Sequence edits in a minibinder against a CYTH domain-containing protein

Target sequence: MTELSSDTAQQTLLQLYCREQTDQPLISRANLDIELYDSEAFLAWRETKRDFVIRDIESRVWVKSCPAGYITEVHFKADGTLTEYRLFDRFKTVGRWQLKDGLLHAEITKGDNRYEFAVVARADLNIHSAVEYKNGELHSYLKLVQAER

Starting binder: MSEEEIEEIVEEILNEEDMQDSVVDVIAIGIEDLELLKGVLKVFKRYAKKNPSEKIKSLIKLAERLLEFAEK

Co-folded model of the target and the binder:
């Protein structure tokens, strides 16, 4: 039996697995069944994903969407900062990002609110998914696309 | 592809309950078939004239941005 690691990357992968394989909302970290990490179904799902490398991130324009229907344009910069614009009204927010354990981690501050998300790359298309937290609480399932190749 | 076939695709996209699914569909079209994306955009604009919504306005802007990126 493979021993499971309880690090943040494994939890993010399990959250996305459960969300993408069922009609259920994102599951909080506390409610994850970590034994799924070694299941045949999870491993098959995981083969549809890949690790990000830094080149994937810096050279592309990104489009992010959430269930509420907001669409934003995101620019990840080499210095570890990001800018985000709502697609149609140019409202700008700023944040920071880093690549860790093959996942793209980002943090954005909007007024008194802090949003954090971790993005997992899809292997066959540049349409990726993420788990987002608002002020430390589970918030949204995100889709992010790398628009320019 | 005929305009009727493009209209069927557009209606399927617009009838999706989650906006995220509509966004993903438009992006997938733009990755796979840029000429189809142009046709889809044309139909979006025609439908928006008759029955505007925040959803279709957002999808139009998305399609326009995807076309801009592909042309660089």
């Amino acid at each position: 039996m493979t021993e499971l690691s309880s690090d943040t990357a494994q939890q993010t992968l399990l959250q996305l697995y459960c969300r993408e394989q069922t009609d259920q909302p994102l599951i909080s970290r506390a409610n994850l069944d970590i034994e799924l990490y070694d299941s045949e179904a999870f491993l098959a799902w995981r083969e549809t994903k890949r690790d990000f490398v830094i080149r994937d991130i810096e050279s592309r324009v990104w489009v992010k969407s959430c269930p509420a229907g907001y669409i934003t344009e995101v620019h990840f910069k080499a210095d570890g900062t990001l800018t985000e614009y709502r697609l149609f009204d140019r409202f700008k927010t700023v944040g920071r990002w880093q690549l860790k354990d093959g996942l793209l981690h980002a943090e954005i501050t909007k007024g008194d609110n802090r949003y954090e998300f971790a993005v997992v790359a899809r292997a066959d298309l540049n349409i990726h998914s993420a788990v987002e937290y608002k002020n430390g609480e589970l918030h949204s399932y995100l889709k992010l696309v790398q628009a320019e190749r | 592809m005929s305009e009727e076939e493009i209209e069927e695709i557009v209606e399927e996209i617009l009838n999706e309950e989650d906006m995220q699914d509509s966004v993903v569909d438009v992006i997938a079209i733009g990755i796979e078939d840029l000429e189809l994306l142009k046709g889809v955009l044309k139909v979006f604009k025609r439908y928006a004239k008759k029955n505007p919504s925040e959803k279709i306005k957002s999808l139009i802007k998305l399609a326009e941005r995807l076309l801009e990126f592909a042309e660089k």

All structures and binding outcomes described here were predicted computationally, and none was measured.

Mutant 1 combined Q20N and I27L in binder helix 2. Q20 had hydrogen-bonded to the backbone of target S65 and Y141, and I27 had rested against target V145. The mutant ranked worse than the starting design. It could not be placed reliably on the target, and the two edits could not be judged separately.

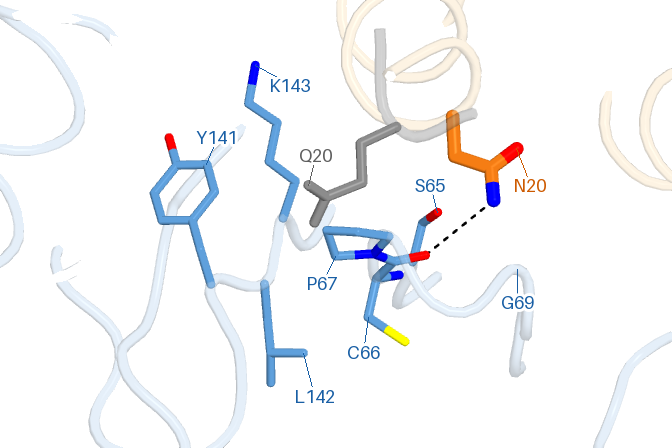
Binder edit Q20N near target S65, C66, P67 and Y141, with the old side chain in gray, the new in orange and target residues in blue. In every panel, a dashed line is a polar contact in that particular model; the text follows the consensus of the predictions, so the two can differ.

Mutant 2 made K61L and L62M in helix 4 of the starting design. K61 had lain against target F88 and hydrogen-bonded to its backbone, while L62 had grazed target L87. The pair was computed to be unfavorable, and the pose was uncertain. Leucine cannot supply lysine's side-chain hydrogen bond, though either edit could have been responsible.

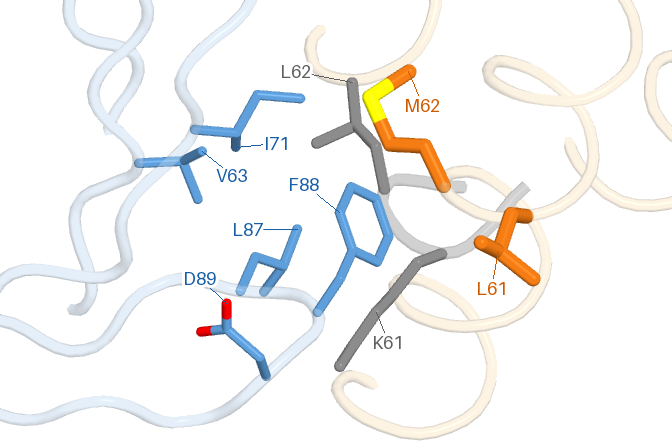
Binder edits K61L and L62M near target V63, I71, L87 and F88.

Mutant 3 tried F69I in helix 4, where the phenylalanine had contacted V61 on a target strand. It was predicted to bind much more tightly than the starting design and became the running best. Isoleucine still touched V61. A compact aliphatic side chain may have let the helix settle better than the ring did, but the contacts did not explain so large a gain.

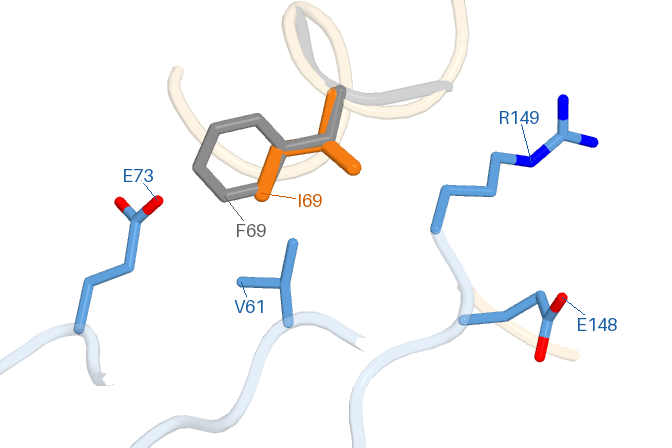
Binder edit F69I near target V61, E73, E148 and R149, with the old binder overlaid on the new pose.

Mutant 4 carried I31G in helix 2, where isoleucine had brushed target Q146, A147 and E148. The modelled interaction got weaker, and the edit was dropped. Glycine kept only a faint contact with E148. Losing the side chain probably cost some peripheral packing, and glycine also tends to destabilize helices.

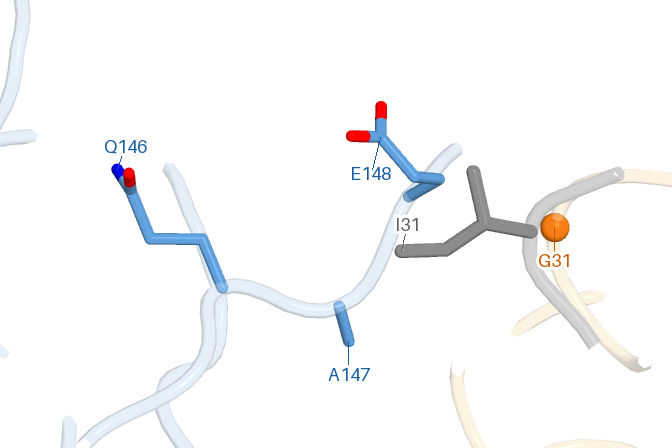
Binder edit I31G beside target Q146, A147 and E148.

Mutant 5 introduced Q20E. In the running best, Q20 had nestled among target S65, C66, P67 and K143, hydrogen-bonding to the S65 and Y141 backbone. The edit was computed to be strongly unfavorable. Glutamate kept the packing and gained a salt bridge to target R19, but lost the backbone bonds. These apparently mattered more, and a carboxylate cannot donate hydrogen bonds as an amide can.

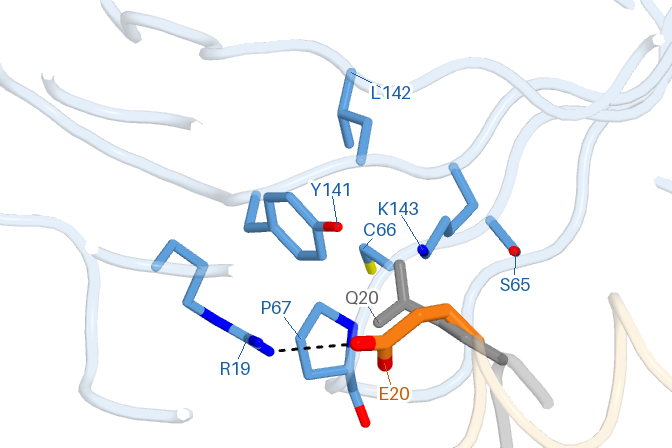
Binder edit Q20E among target R19, S65, P67, Y141 and K143.

Mutant 6 paired Q20R, at the same backbone-bonding site, with L62A in helix 4, where leucine now contacted target V63. It ranked far below the running best, with no dependable pose. Arginine may have been too long for its site, or alanine too short to cover V63.

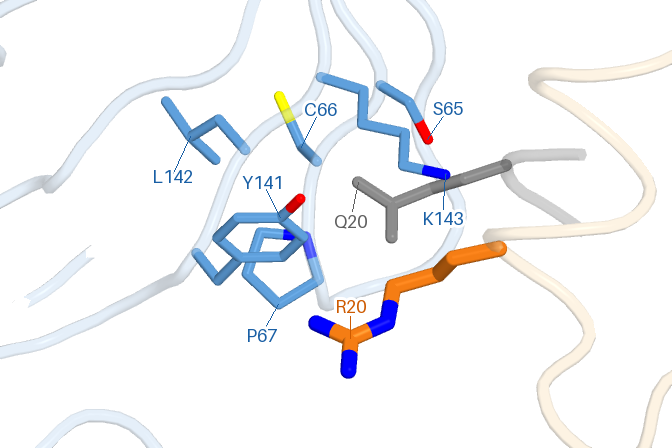
Binder edit Q20R near target S65, C66, P67 and Y141.

Mutant 7 tested D21Q in helix 2, where aspartate had formed a salt bridge with target K143. It was predicted to bind more weakly and was set aside. Glutamine made no lasting target contact, suggesting that the negative charge was what made this position useful.

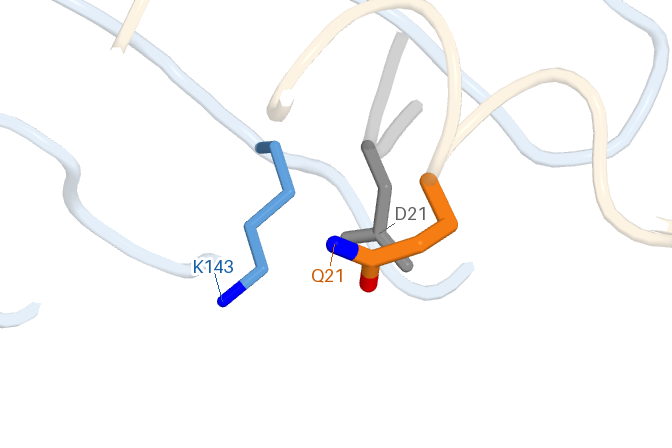
Binder edit D21Q opposite target K143.

Mutant 8 made L66M in helix 4, where leucine had only just reached A147 in a target loop. The modelled interaction got stronger, and M66 joined I69 in the running best. Methionine made fuller contact with A147, probably because its longer, flexible nonpolar chain could span the gap.

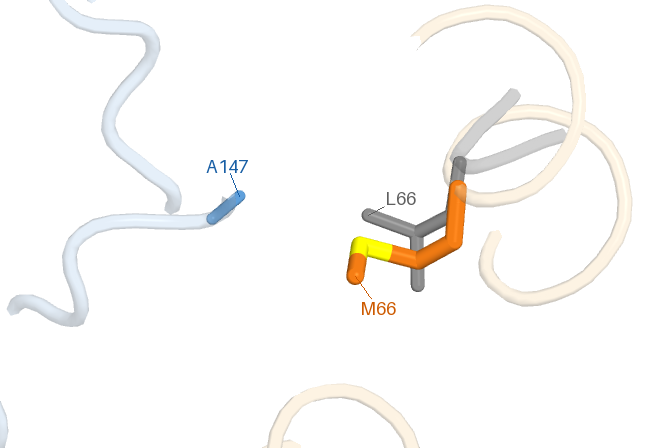
Binder edit L66M beside target A147.

Mutant 9 tried Q20W, replacing the amide that bonded to the backbone of target S65 and Y141. Predicted binding was much weaker. Tryptophan hydrogen-bonded to target S65 and the C66 backbone and added packing with Y141 and L142, but lost the Y141 backbone bond. The pose shifted: binder V24, I31 and R65 gained contacts, while binder M19, V23 and I27 lost theirs with target G69, S65 and A147, respectively. The bulky ring seemed to fit only by displacing the binder.

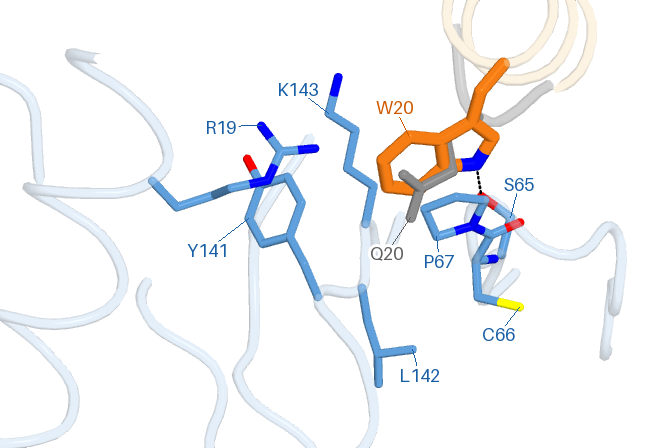
Binder edit Q20W among target S65, C66, P67, Y141, L142 and K143.

Mutant 10 carried L62Q, at the leucine resting on target V63. It ranked far worse than the running best, and its placement was unreliable. A polar amide was probably a poor partner for this nonpolar patch of strand.

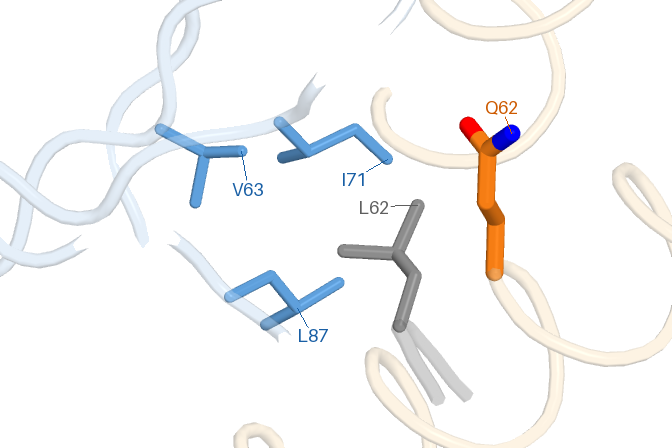
Binder edit L62Q near target V63, I71 and L87.

Mutant 11 introduced M66R, at the methionine contacting target A147. This was computed to be highly unfavorable, and no trustworthy pose emerged. Arginine is also long and flexible, so the methionine's advantage likely depended on being nonpolar as well as on reach.

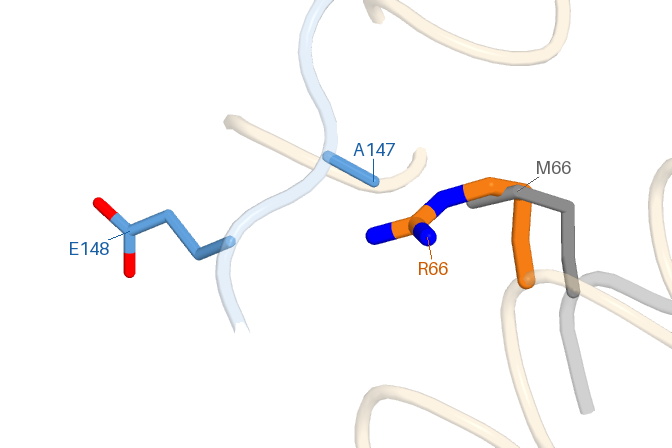
Binder edit M66R near target A147 and E148.

Mutant 12 tested I27D in helix 2, where isoleucine had sat among target V63, V145 and A147. The modelled interaction got far weaker, leaving the binder without a well-defined position. Burying a short, charged side chain among these hydrophobic residues would be expected to be costly.

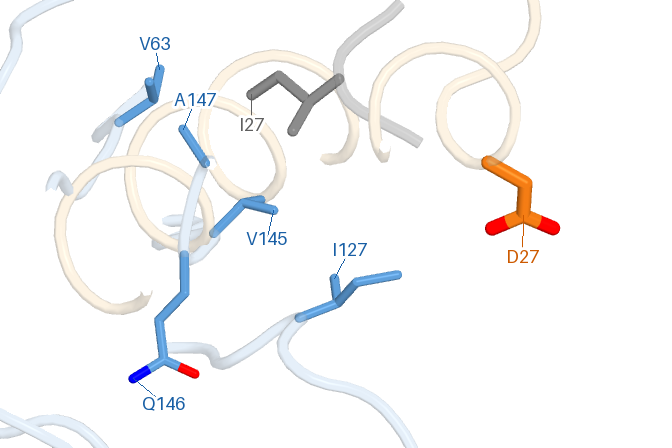
Binder edit I27D near target V63, V145 and A147, with the mutant overlaid on the earlier design's pose.

Mutant 13 combined D18G, in a binder loop, with V23E in helix 2. D18 had lightly touched target R19 and P67, and V23 had lain against target S65 and I71. The mutant ranked much worse and gave no convincing pose. A charge against I71 was a plausible cause, although a looser loop could also have contributed.

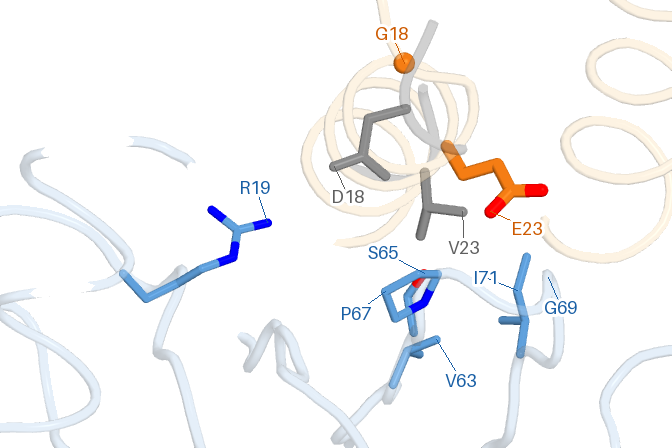
Binder edits D18G and V23E near target R19, S65, P67 and I71.

Mutant 14 made M19L and V24A in helix 2, where M19 had contacted target G69 and V24 target I127. It was predicted to bind more tightly, and both edits entered the running best. The new residues kept the same partners, while binder V23 lost contact with target S65, and binder I69 with target V61 and E148. These contacts did not account for the gain. Alanine favors helices more than valine does, which may have helped, but neither edit was tested alone.

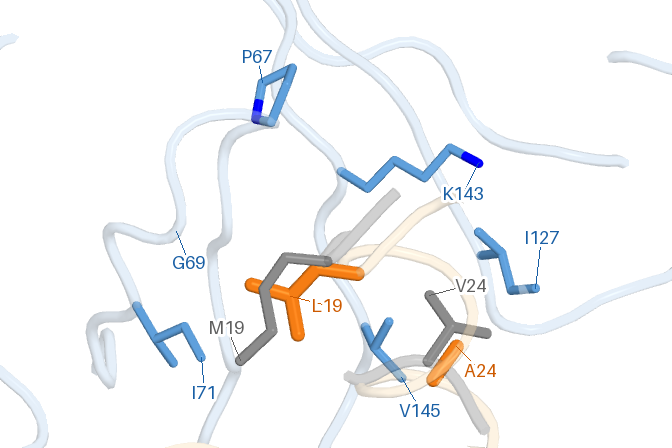
Binder edits M19L and V24A near target G69, I71, I127 and K143.

Mutant 15 tried K57F in helix 4, where lysine had skimmed target F88. Predicted binding was essentially unchanged, so K57 stayed. Phenylalanine touched F88 just as lightly, suggesting that this position was too peripheral for the rings to pack usefully.

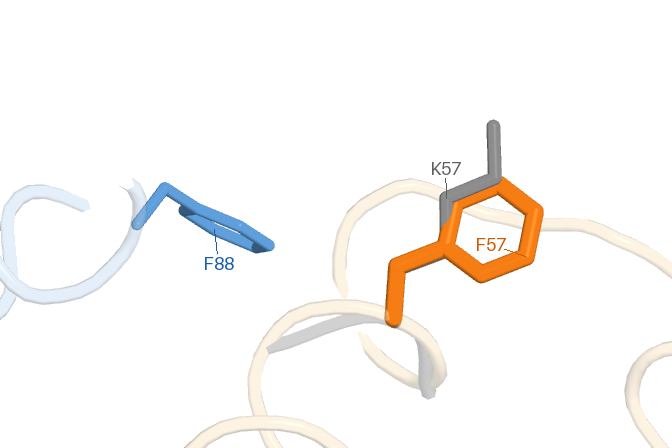
Binder edit K57F beside target F88.

Mutant 16 carried K61N, one helical turn further along, where lysine had stretched across target L87 and F88. The edit was computed to be very unfavorable. Asparagine held no stable target contact, and binder S58 also lost touch with F88. Lysine's long aliphatic stem probably gave a reach to this loop that the shorter residue lacked.

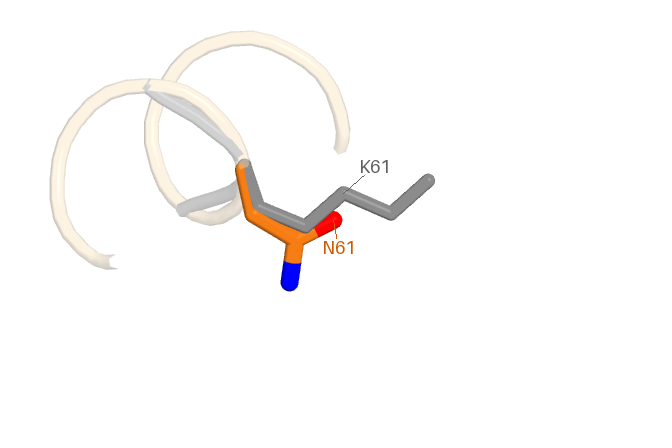
Binder edit K61N, with the old binder overlaid on the new pose and no target residue near enough to draw.

Mutant 17 paired I27A and E32Q in helix 2. I27 had contacted target V63, V145 and A147, whereas E32 had no consistent target partner. The mutant ranked far worse than the running best. Alanine retained only V145, and Q32 touched target L125. Binder V23, I31 and I69 picked up contacts with target S65, V145 and V61, respectively. An underfilled hydrophobic site at position 27 was the likelier cause, though the edits were not separated.

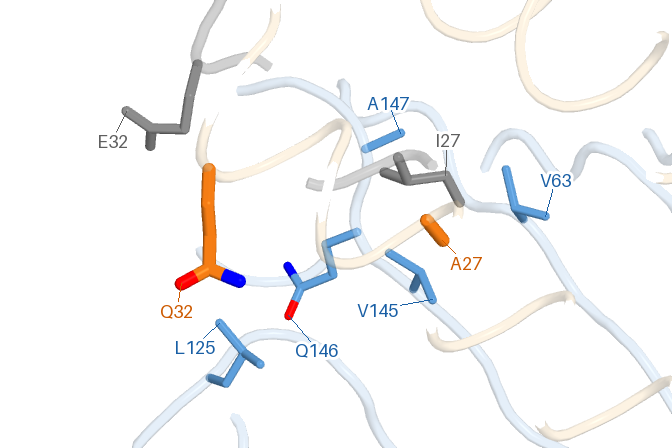
Binder edits I27A and E32Q near target V63, L125, V145 and A147.

The overall best was mutant 14, carrying M19L, V24A, L66M and F69I. It ranked far better than the starting design, and its interface was predicted with confidence.

Final binder: MSEEEIEEIVEEILNEEDLQDSVADVIAIGIEDLELLKGVLKVFKRYAKKNPSEKIKSLIKLAERMLEIAEK

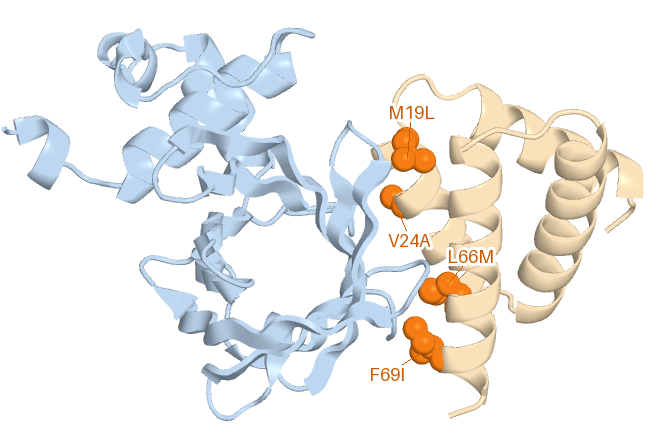
The whole final complex, with the target in pale blue, the binder in pale orange and side chains that differ from the start as orange spheres.

The predictions favored a binder that laid helices 2 and 4 across the target's strands and neighboring loops, with glutamine at binder position 20 bonding to the backbone of target S65 and Y141. Neither glutamate nor tryptophan could stand in for it, despite their new contacts. An acidic residue was preferred at binder position 21, facing target K143, which binder D18 also engaged in the final model. Binder R65 paired with target E73, although it lay near the like-charged target R90 and was never varied.

Around target V63, V145 and A147, the predictions favored substantial nonpolar side chains: isoleucine at binder position 27, leucine at 62 and methionine at 66, with isoleucine at 31 along the edge. Binder L19, V23 and A24 covered target G69, I71 and I127, respectively, and lysine at binder position 61 reached target L87 and F88. Isoleucine was strongly preferred over phenylalanine at binder position 69, even though it ended without a firm target contact. The changes to avoid, by these predictions, were charge at binder positions 27 and 66, a polar amide at 62, a short side chain at 61, glycine at 31 and any replacement at 20 that gave up its backbone hydrogen bonds.